Scientist: This site asks a binder to cover greasy loop side chains, satisfy the polar groups between them, and accommodate lysines on nearby helices. The target is a flavodoxin-like domain-containing protein from Lactobacillaceae.

Target sequence: MDAIRYFSRTGNTKKMAEMIGEQLNLSAKPISEPIKYPLDTLYLGGAIHMASLDKELKQFAASLDAQQIGQVVMFGTSGGIMSIKKGLKKALTENKVKVSSQGLFLHGFAPGKANFSEKQQGEIKNFTAALKG

Starting 92-residue minibinder: GPVDMNELFDRLMYVLYSPDRRYEEFERLYKEEVGRLFPEKARESLRVIERLREVIKADEDEEPIIEELKELFEKFDDQDFDRAFLEVLRQQ

Computed backbone of the complex, before any changes:
Amino acid sequence: MDAIRYFSRTGNTKKMAEMIGEQLNLSAKPISEPIKYPLDTLYLGGAIHMASLDKELKQFAASLDAQQIGQVVMFGTSGGIMSIKKGLKKALTENKVKVSSQGLFLHGFAPGKANFSEKQQGEIKNFTAALKG
Amino acid sequence: GPVDMNELFDRLMYVLYSPDRRYEEFERLYKEEVGRLFPEKARESLRVIERLREVIKADEDEEPIIEELKELFEKFDDQDFDRAFLEVLRQQ
Repeated sequence: MDAIRYFSRTGNTKKMAEMIGEQLNLSAKPISEPIKYPLDTLYLGGAIHMASLDKELKQFAASLDAQQIGQVVMFGTSGGIMSIKKGLKKALTENKVKVSSQGLFLHGFAPGKANFSEKQQGEIKNFTAALKG
Repeated sequence: GPVDMNELFDRLMYVLYSPDRRYEEFERLYKEEVGRLFPEKARESLRVIERLREVIKADEDEEPIIEELKELFEKFDDQDFDRAFLEVLRQQ
């Protein structure tokens, strides 16, 4: 069983999570929605805000039951050069959660515009295809 | 209008990840323009910014220093200072 969870202030990461969910036939839900354990893979996404990982996403990562999750696959959006990759991986590994080397981090987003270029849409399709393989 | 703090931090991190020449130009302009208008706030914030730059260059954990800088902006609670800061960053 797999699940998708996101934390999104402006909607960019929510849209990315929904696009991933369409490819994987999974419903993308906010981190406020409880996890139904056990999971093989949790797809977990967020965005950078003021050069930081949001506290809500950090707290969610710390709350996961590591023994009932096979792995986490990270994804995210940002407006600048930073991504959530380093911060979220740190939070997950501190909670003993296994983190996949597969992940997708997209850049160049204005708040709330969720304008995914053709190249970025292709990156999402390639990413999800590799996950299915 | 209100200062876009996300833009401020995005631009600052771009400068802090840049080669020395770009950082040194930012530092010079910051001292000249923000330091003239807000000498104490510029001095205090620059100490934190210099430490953040050092941590980034050393590939160490920058998160605590970023939080320290956010606390300074909250403590100052000064939109004119924030605007002057962002205006220097926009020149980079």

How do they meet?

Colleague: Every structure and outcome here is a computational estimate, and none has been measured. The binder's helix 1 lies against target loop residues Met50, Ala51, Ile81 and Met82. Its helix 4 meets target Met50, Ala51 and Ser52, while acidic residues in and just before that helix pair with target Lys58, Lys86 and Lys90. Each round makes a substitution in the incumbent, the best binder design so far.

Scientist: How does F9I alter the way the binder recognises the target?

Colleague: Predicted recognition worsens. Phe9, on the binder's helix 1, rests against target Met50 and Ala51. The isoleucine variant cannot be placed reliably, so its contacts offer no explanation. Phe9 stays.

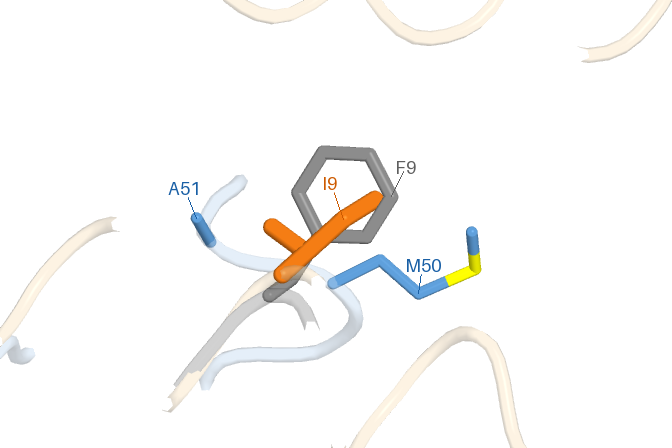
F9I beside target Met50 and Ala51, with the old side chain gray, the new one orange and target residues blue. Here and below, any dashes link polar atoms that lie close in one sampled model; a bond that most other predictions lack is treated as absent in the text.

Scientist: Does N6Y reduce the binder's affinity?

Colleague: Yes, predicted affinity falls sharply. Binder Asn6, in helix 1, hydrogen-bonds to the backbone of target Met50. A bulky ring probably cannot reproduce that bond, though this variant's pose is too uncertain to tell. Asn6 stays.

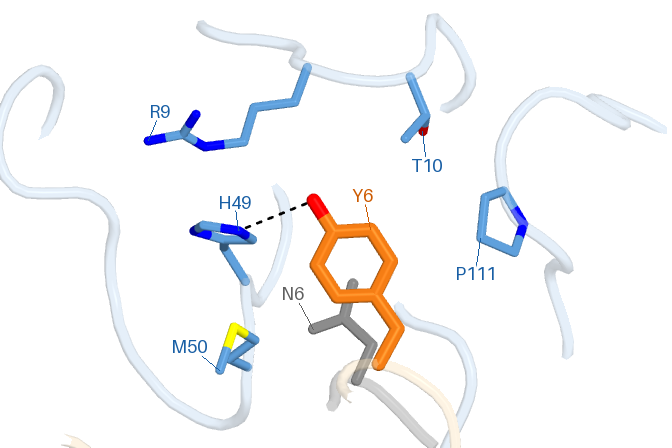
N6Y with target Arg9, Thr10, His49, Met50 and Pro111.

Scientist: Is binding lower or higher after Y14E?

Colleague: Higher, by prediction, and Glu14 enters the incumbent. At this helix 1 position, tyrosine and glutamate both only graze target Ile81, so the contacts do not explain the gain.

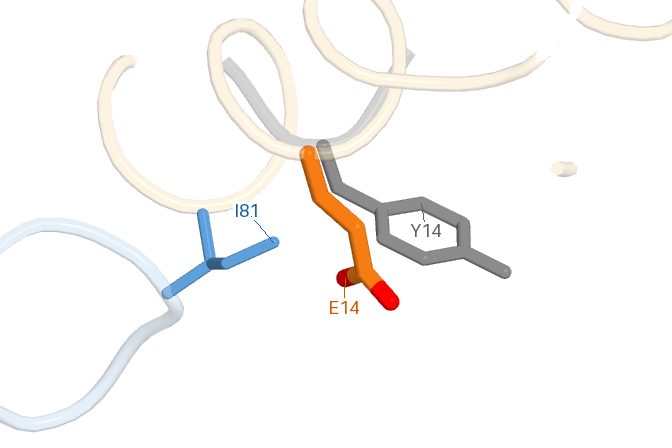
Y14E beside target Ile81.

Scientist: Would K70H be a step backward?

Colleague: No, the prediction is more like standing still. Binder Lys70, in helix 4, lies against target Met50 and hydrogen-bonds to its backbone and to Ser52. Histidine keeps the Met50 interactions but drops the Ser52 bond. A new salt bridge from binder Glu67 to target Lys58 may compensate. The incumbent keeps Lys70.

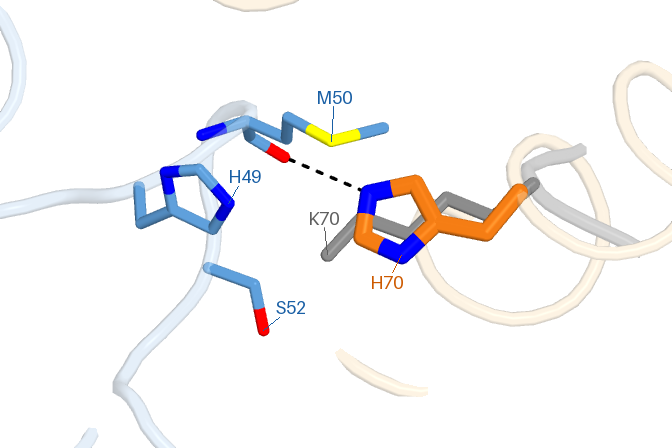
K70H with target His49, Met50 and Ser52.

Scientist: Should I expect E63T to leave binding intact, or change it?

Colleague: Expect a change for the worse. Binder Glu63, in helix 4, forms a salt bridge with target Lys58, whereas short, neutral threonine finds no lasting contact. The bridge from binder Asp59 to target Lys86 also disappears. Lost charge pairing is the likely cost, and Glu63 stays.

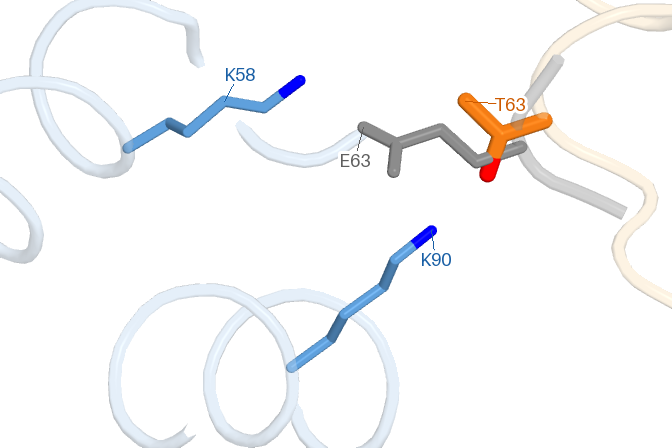
E63T with target Lys58 and Lys90.

Scientist: Does D10T leave binding intact?

Colleague: Yes, and predicted binding improves, so Thr10 is carried forward. Binder Asp10, in helix 1, brushes target Gly79 and Gly80. Threonine brushes only Gly80, while binder Asn6 now settles against target His49. That packing may help, as may removing a charge beside glycines that offer it no positive partner.

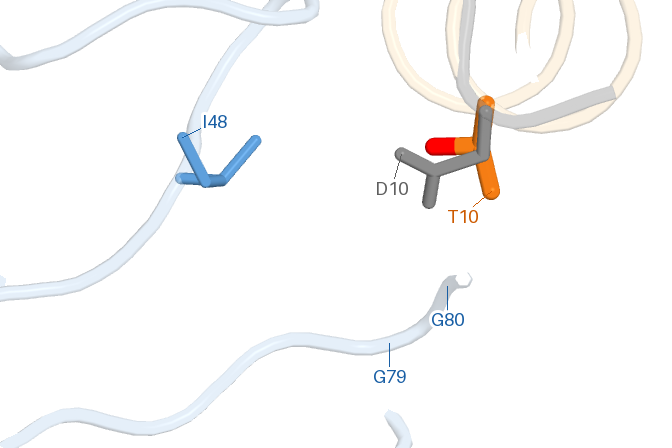
D10T with target Ile48, Gly79 and Gly80.

Scientist: How does F9V alter recognition?

Colleague: It worsens in the prediction, and Phe9 stays. Valine touches target Met50 and Ala51 just as phenylalanine does, so the partners alone do not explain it. Like isoleucine, valine branches at the beta carbon, which may suit this helical position poorly.

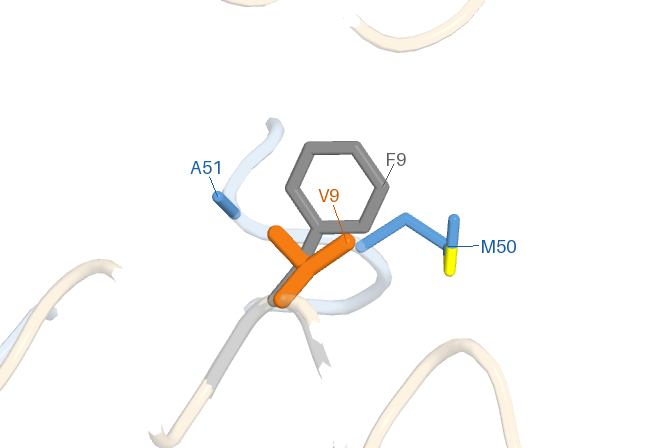
F9V beside target Met50 and Ala51.

Scientist: Does M13S reduce affinity for the target?

Colleague: Yes, the computed loss is large. Binder Met13 reaches from helix 1 to target Ala51 and Met82, while serine retains only Met82. Binder Glu14 gains a hydrogen bond to the target's Ile81 backbone and binder Tyr17 meets target Met82, but these apparently cannot replace a long nonpolar chain spanning both loops. Met13 stays.

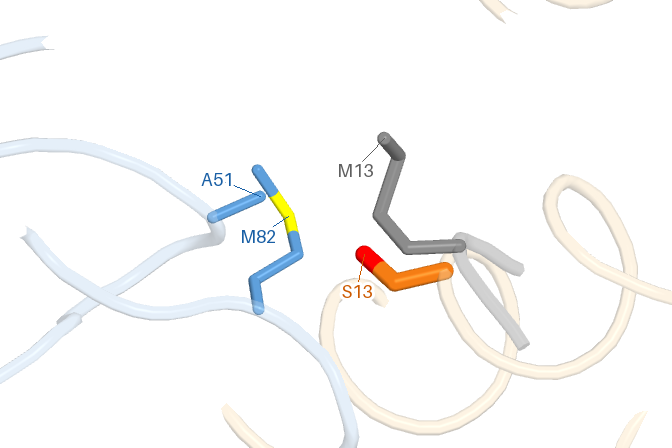
M13S with target Ala51 and Met82.

Scientist: With Thr10 and Glu14 in the binder, is binding lower or higher after N6Y?

Colleague: Much lower, again as a prediction. Binder Asn6 now touches target His49 as well as bonding to the Met50 backbone. Tyrosine lies against target His49 and Pro111 but loses the hydrogen bond, suggesting that ring packing is a poor exchange for it. Asn6 remains.

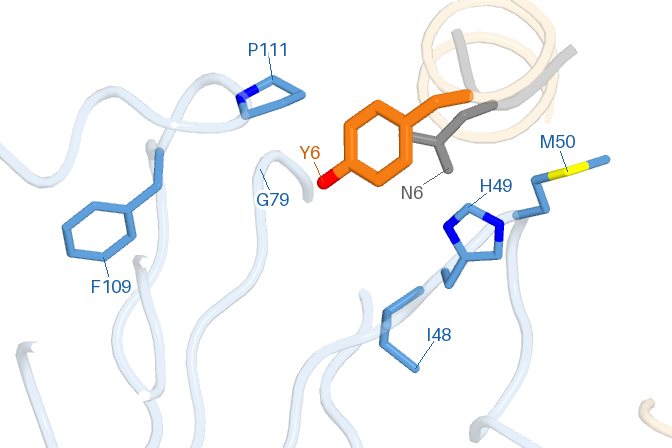
N6Y among target residues including His49, Met50, Phe109 and Pro111.

Scientist: Would F9L be a step backward for this binder?

Colleague: No, a predicted step forward, and Leu9 joins the incumbent. Leucine keeps phenylalanine's contact with target Met50 and gives up Ala51. Meanwhile, binder Glu14 closes against target Gly80 and hydrogen-bonds to the Ile81 backbone. Leucine is smaller than phenylalanine and lacks the beta branch of isoleucine and valine, so it may let the helix seat better.

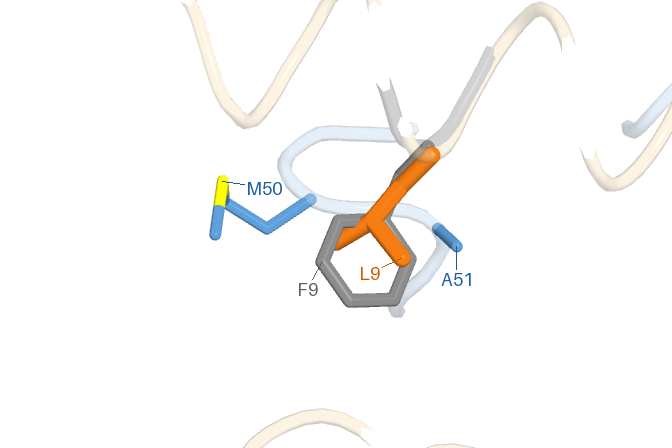
F9L beside target Met50 and Ala51.

Scientist: Should I expect E60A to change binding?

Colleague: Expect it to stay about the same. Binder Glu60 sits in a loop and hydrogen-bonds to target Lys86 through its own backbone, which alanine does too. The incumbent keeps Glu60.

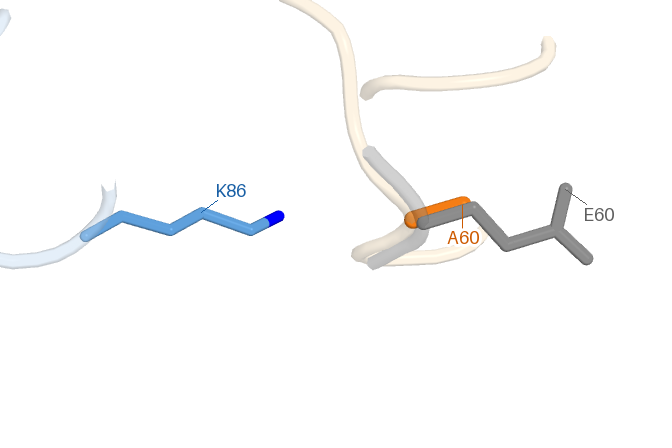
E60A beside target Lys86.

Scientist: Does N6Q leave binding intact?

Colleague: No, it impairs modelled binding. Glutamine keeps the bond to the target's Met50 backbone and turns the His49 packing into a hydrogen bond, but binder Glu14 loses its hold on target Gly80. The extra methylene may shift helix 1, suggesting that length matters alongside the amide. Asn6 stays.

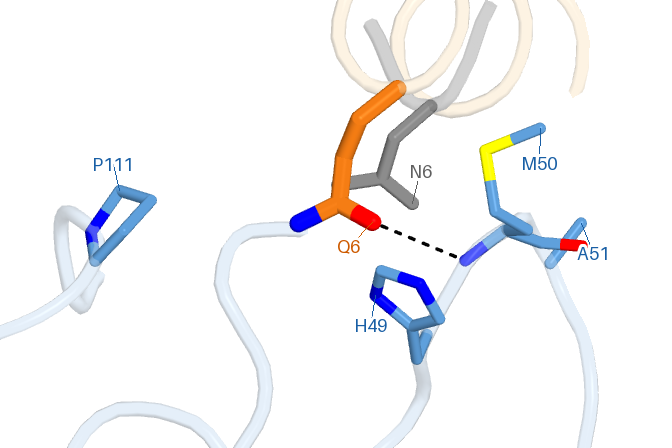
N6Q with target His49, Met50, Ala51 and Pro111.

Scientist: What does E62Y do to recognition?

Colleague: Predicted recognition becomes far worse. Binder Glu62, in helix 4, pairs with target Lys86, and tyrosine trades that salt bridge for contact with target Met82. Hydrogen bonds from the binder's Glu60 backbone to target Lys86 and from binder Glu67 to target Ser52 also vanish. Glu62 may help position this whole stretch, and it stays.

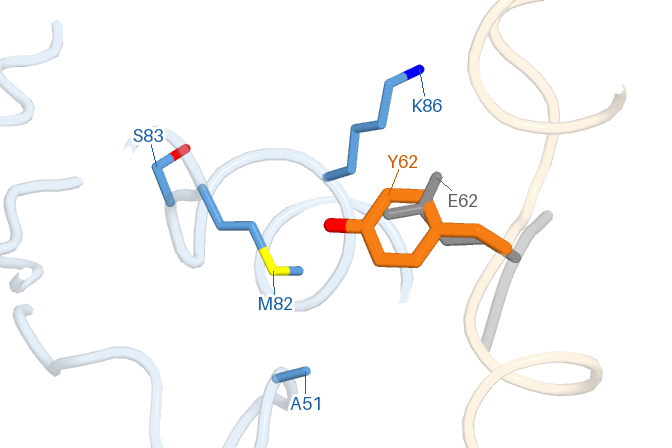
E62Y with target Ala51, Met82, Ser83 and Lys86.

Scientist: Does M5F reduce affinity?

Colleague: Yes, computed affinity drops, so Met5 stays. Either side chain leans from the binder's helix 1 onto target Met50, leaving the cause unclear. Flexible methionine may simply fit better than a rigid ring.

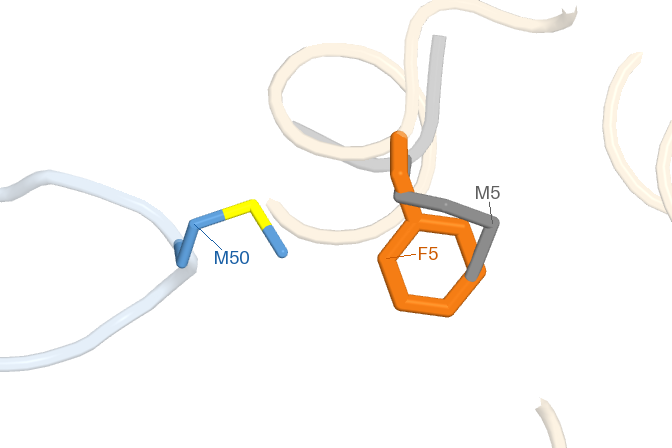
M5F beside target Met50.

Scientist: Is binding lower or higher after K70L?

Colleague: Far lower in the prediction. Leucine loses lysine's hydrogen bonds to target Ser52 and the Met50 backbone, and scarcely reaches Met50. Binder Asn6 also parts from target His49, and binder Glu67 loses its Ser52 bond. Since histidine keeps the Met50 bond and packing and is tolerated, those interactions seem important. Lys70 stays.

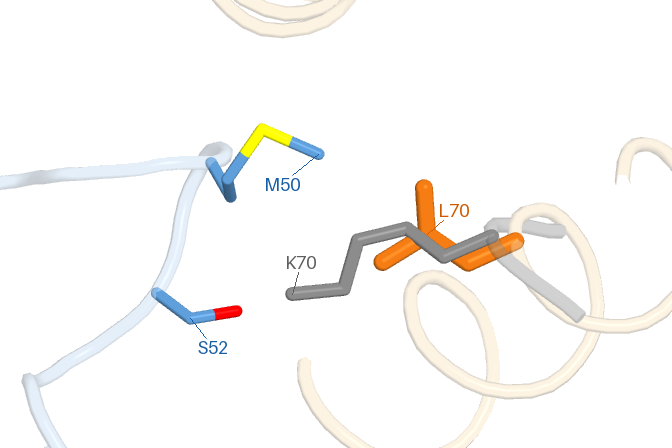
K70L with target Met50 and Ser52.

Scientist: Would E14M be a step backward?

Colleague: Yes, modelled binding worsens. Binder Glu14 now nestles against target Gly80 and Ile81 and hydrogen-bonds to the Ile81 backbone. Methionine only skims Ile81, probably because it lacks a good acceptor for a backbone NH. Glu14 stays.

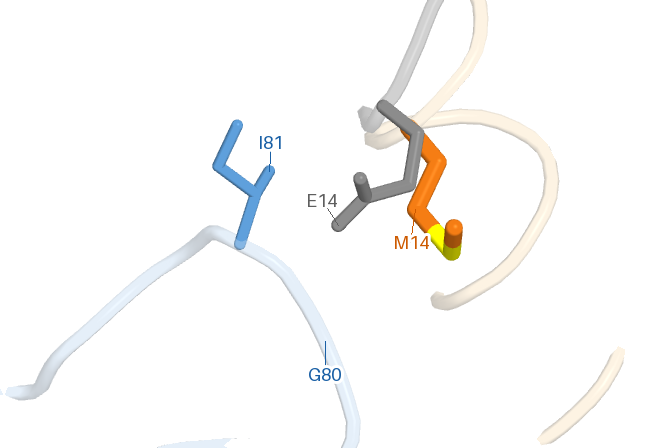
E14M with target Gly80 and Ile81.

Scientist: Should I expect E60K to leave binding intact, or change it?

Colleague: Expect it to remain essentially intact. The binder's backbone bond to target Lys86 survives even a charge reversal, so this side chain appears to matter little. With no clear gain, Glu60 remains.

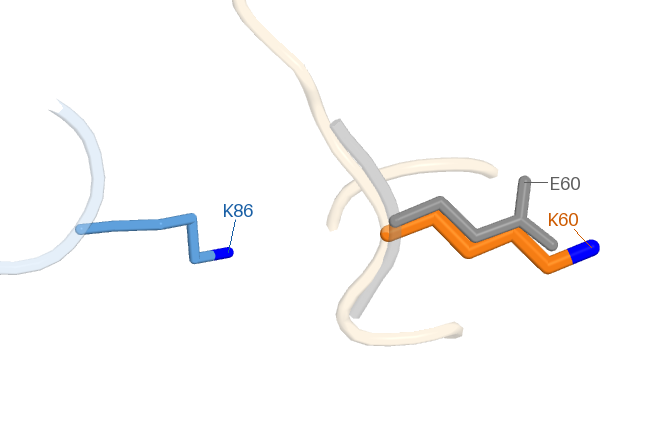
E60K beside target Lys86.

Scientist: Does E14L leave binding intact?

Colleague: No, predicted binding weakens. Leucine loses glutamate's contact with target Gly80 and its bond to the Ile81 backbone, and only grazes Ile81. Tyrosine, methionine and leucine all trail glutamate, suggesting that this spot prefers a carboxylate despite its greasy neighbour. Glu14 stays.

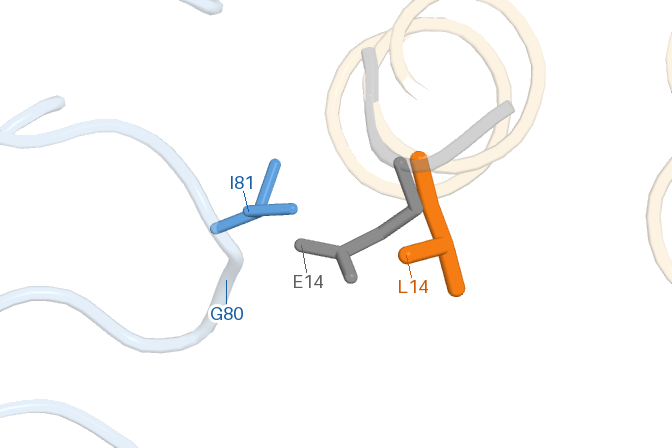
E14L with target Gly80 and Ile81.

Scientist: Which design comes out best overall?

Colleague: The one carrying F9L, D10T and Y14E. It is predicted to bind far better than the starting design, and its interface is modelled with confidence.

Final sequence: GPVDMNELLTRLMEVLYSPDRRYEEFERLYKEEVGRLFPEKARESLRVIERLREVIKADEDEEPIIEELKELFEKFDDQDFDRAFLEVLRQQ

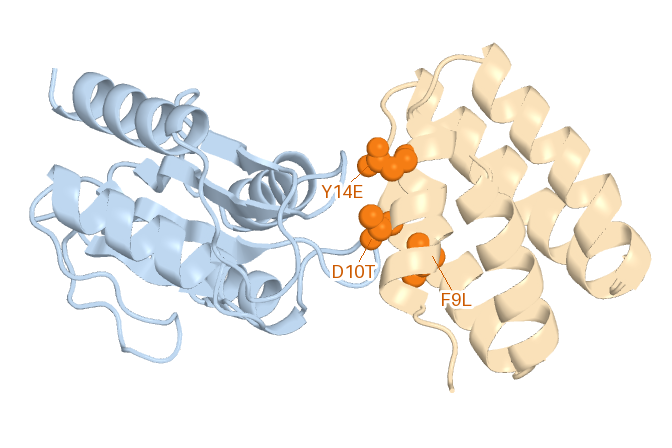
The final complex, with the target pale blue, the binder pale orange, and the side chains changed by F9L, D10T and Y14E as orange spheres.

Scientist: What does this target want from a binder?

Colleague: The predictions favor well-fitted nonpolar contacts over the target's loops: binder Met5 and Leu9 on target Met50, binder Met13 across Ala51 and Met82, and, though never varied here, binder Tyr17 on Ile81 and Ile66 on Ala51.

They also favor polar partners for those loops. Binder Asn6 and Lys70 bond to the target's Met50 backbone, binder Glu14 to its Ile81 backbone, and binder Glu67 and Lys70 to its Ser52. Beside target Gly80, threonine is preferred to aspartate at binder position 10. The target's lysines are met by the binder's acidic Asp59, Asp61, Glu62 and Glu63, while position 60 contributes through its backbone and tolerates alanine or lysine.

On the binder, the predictions argue most strongly against tyrosine at 6 or 62, serine at 13 and leucine at 70. They also disfavor phenylalanine at 5, a longer amide at 6, beta-branched residues at 9, hydrophobic replacements at 14 and threonine in place of the acid at 63.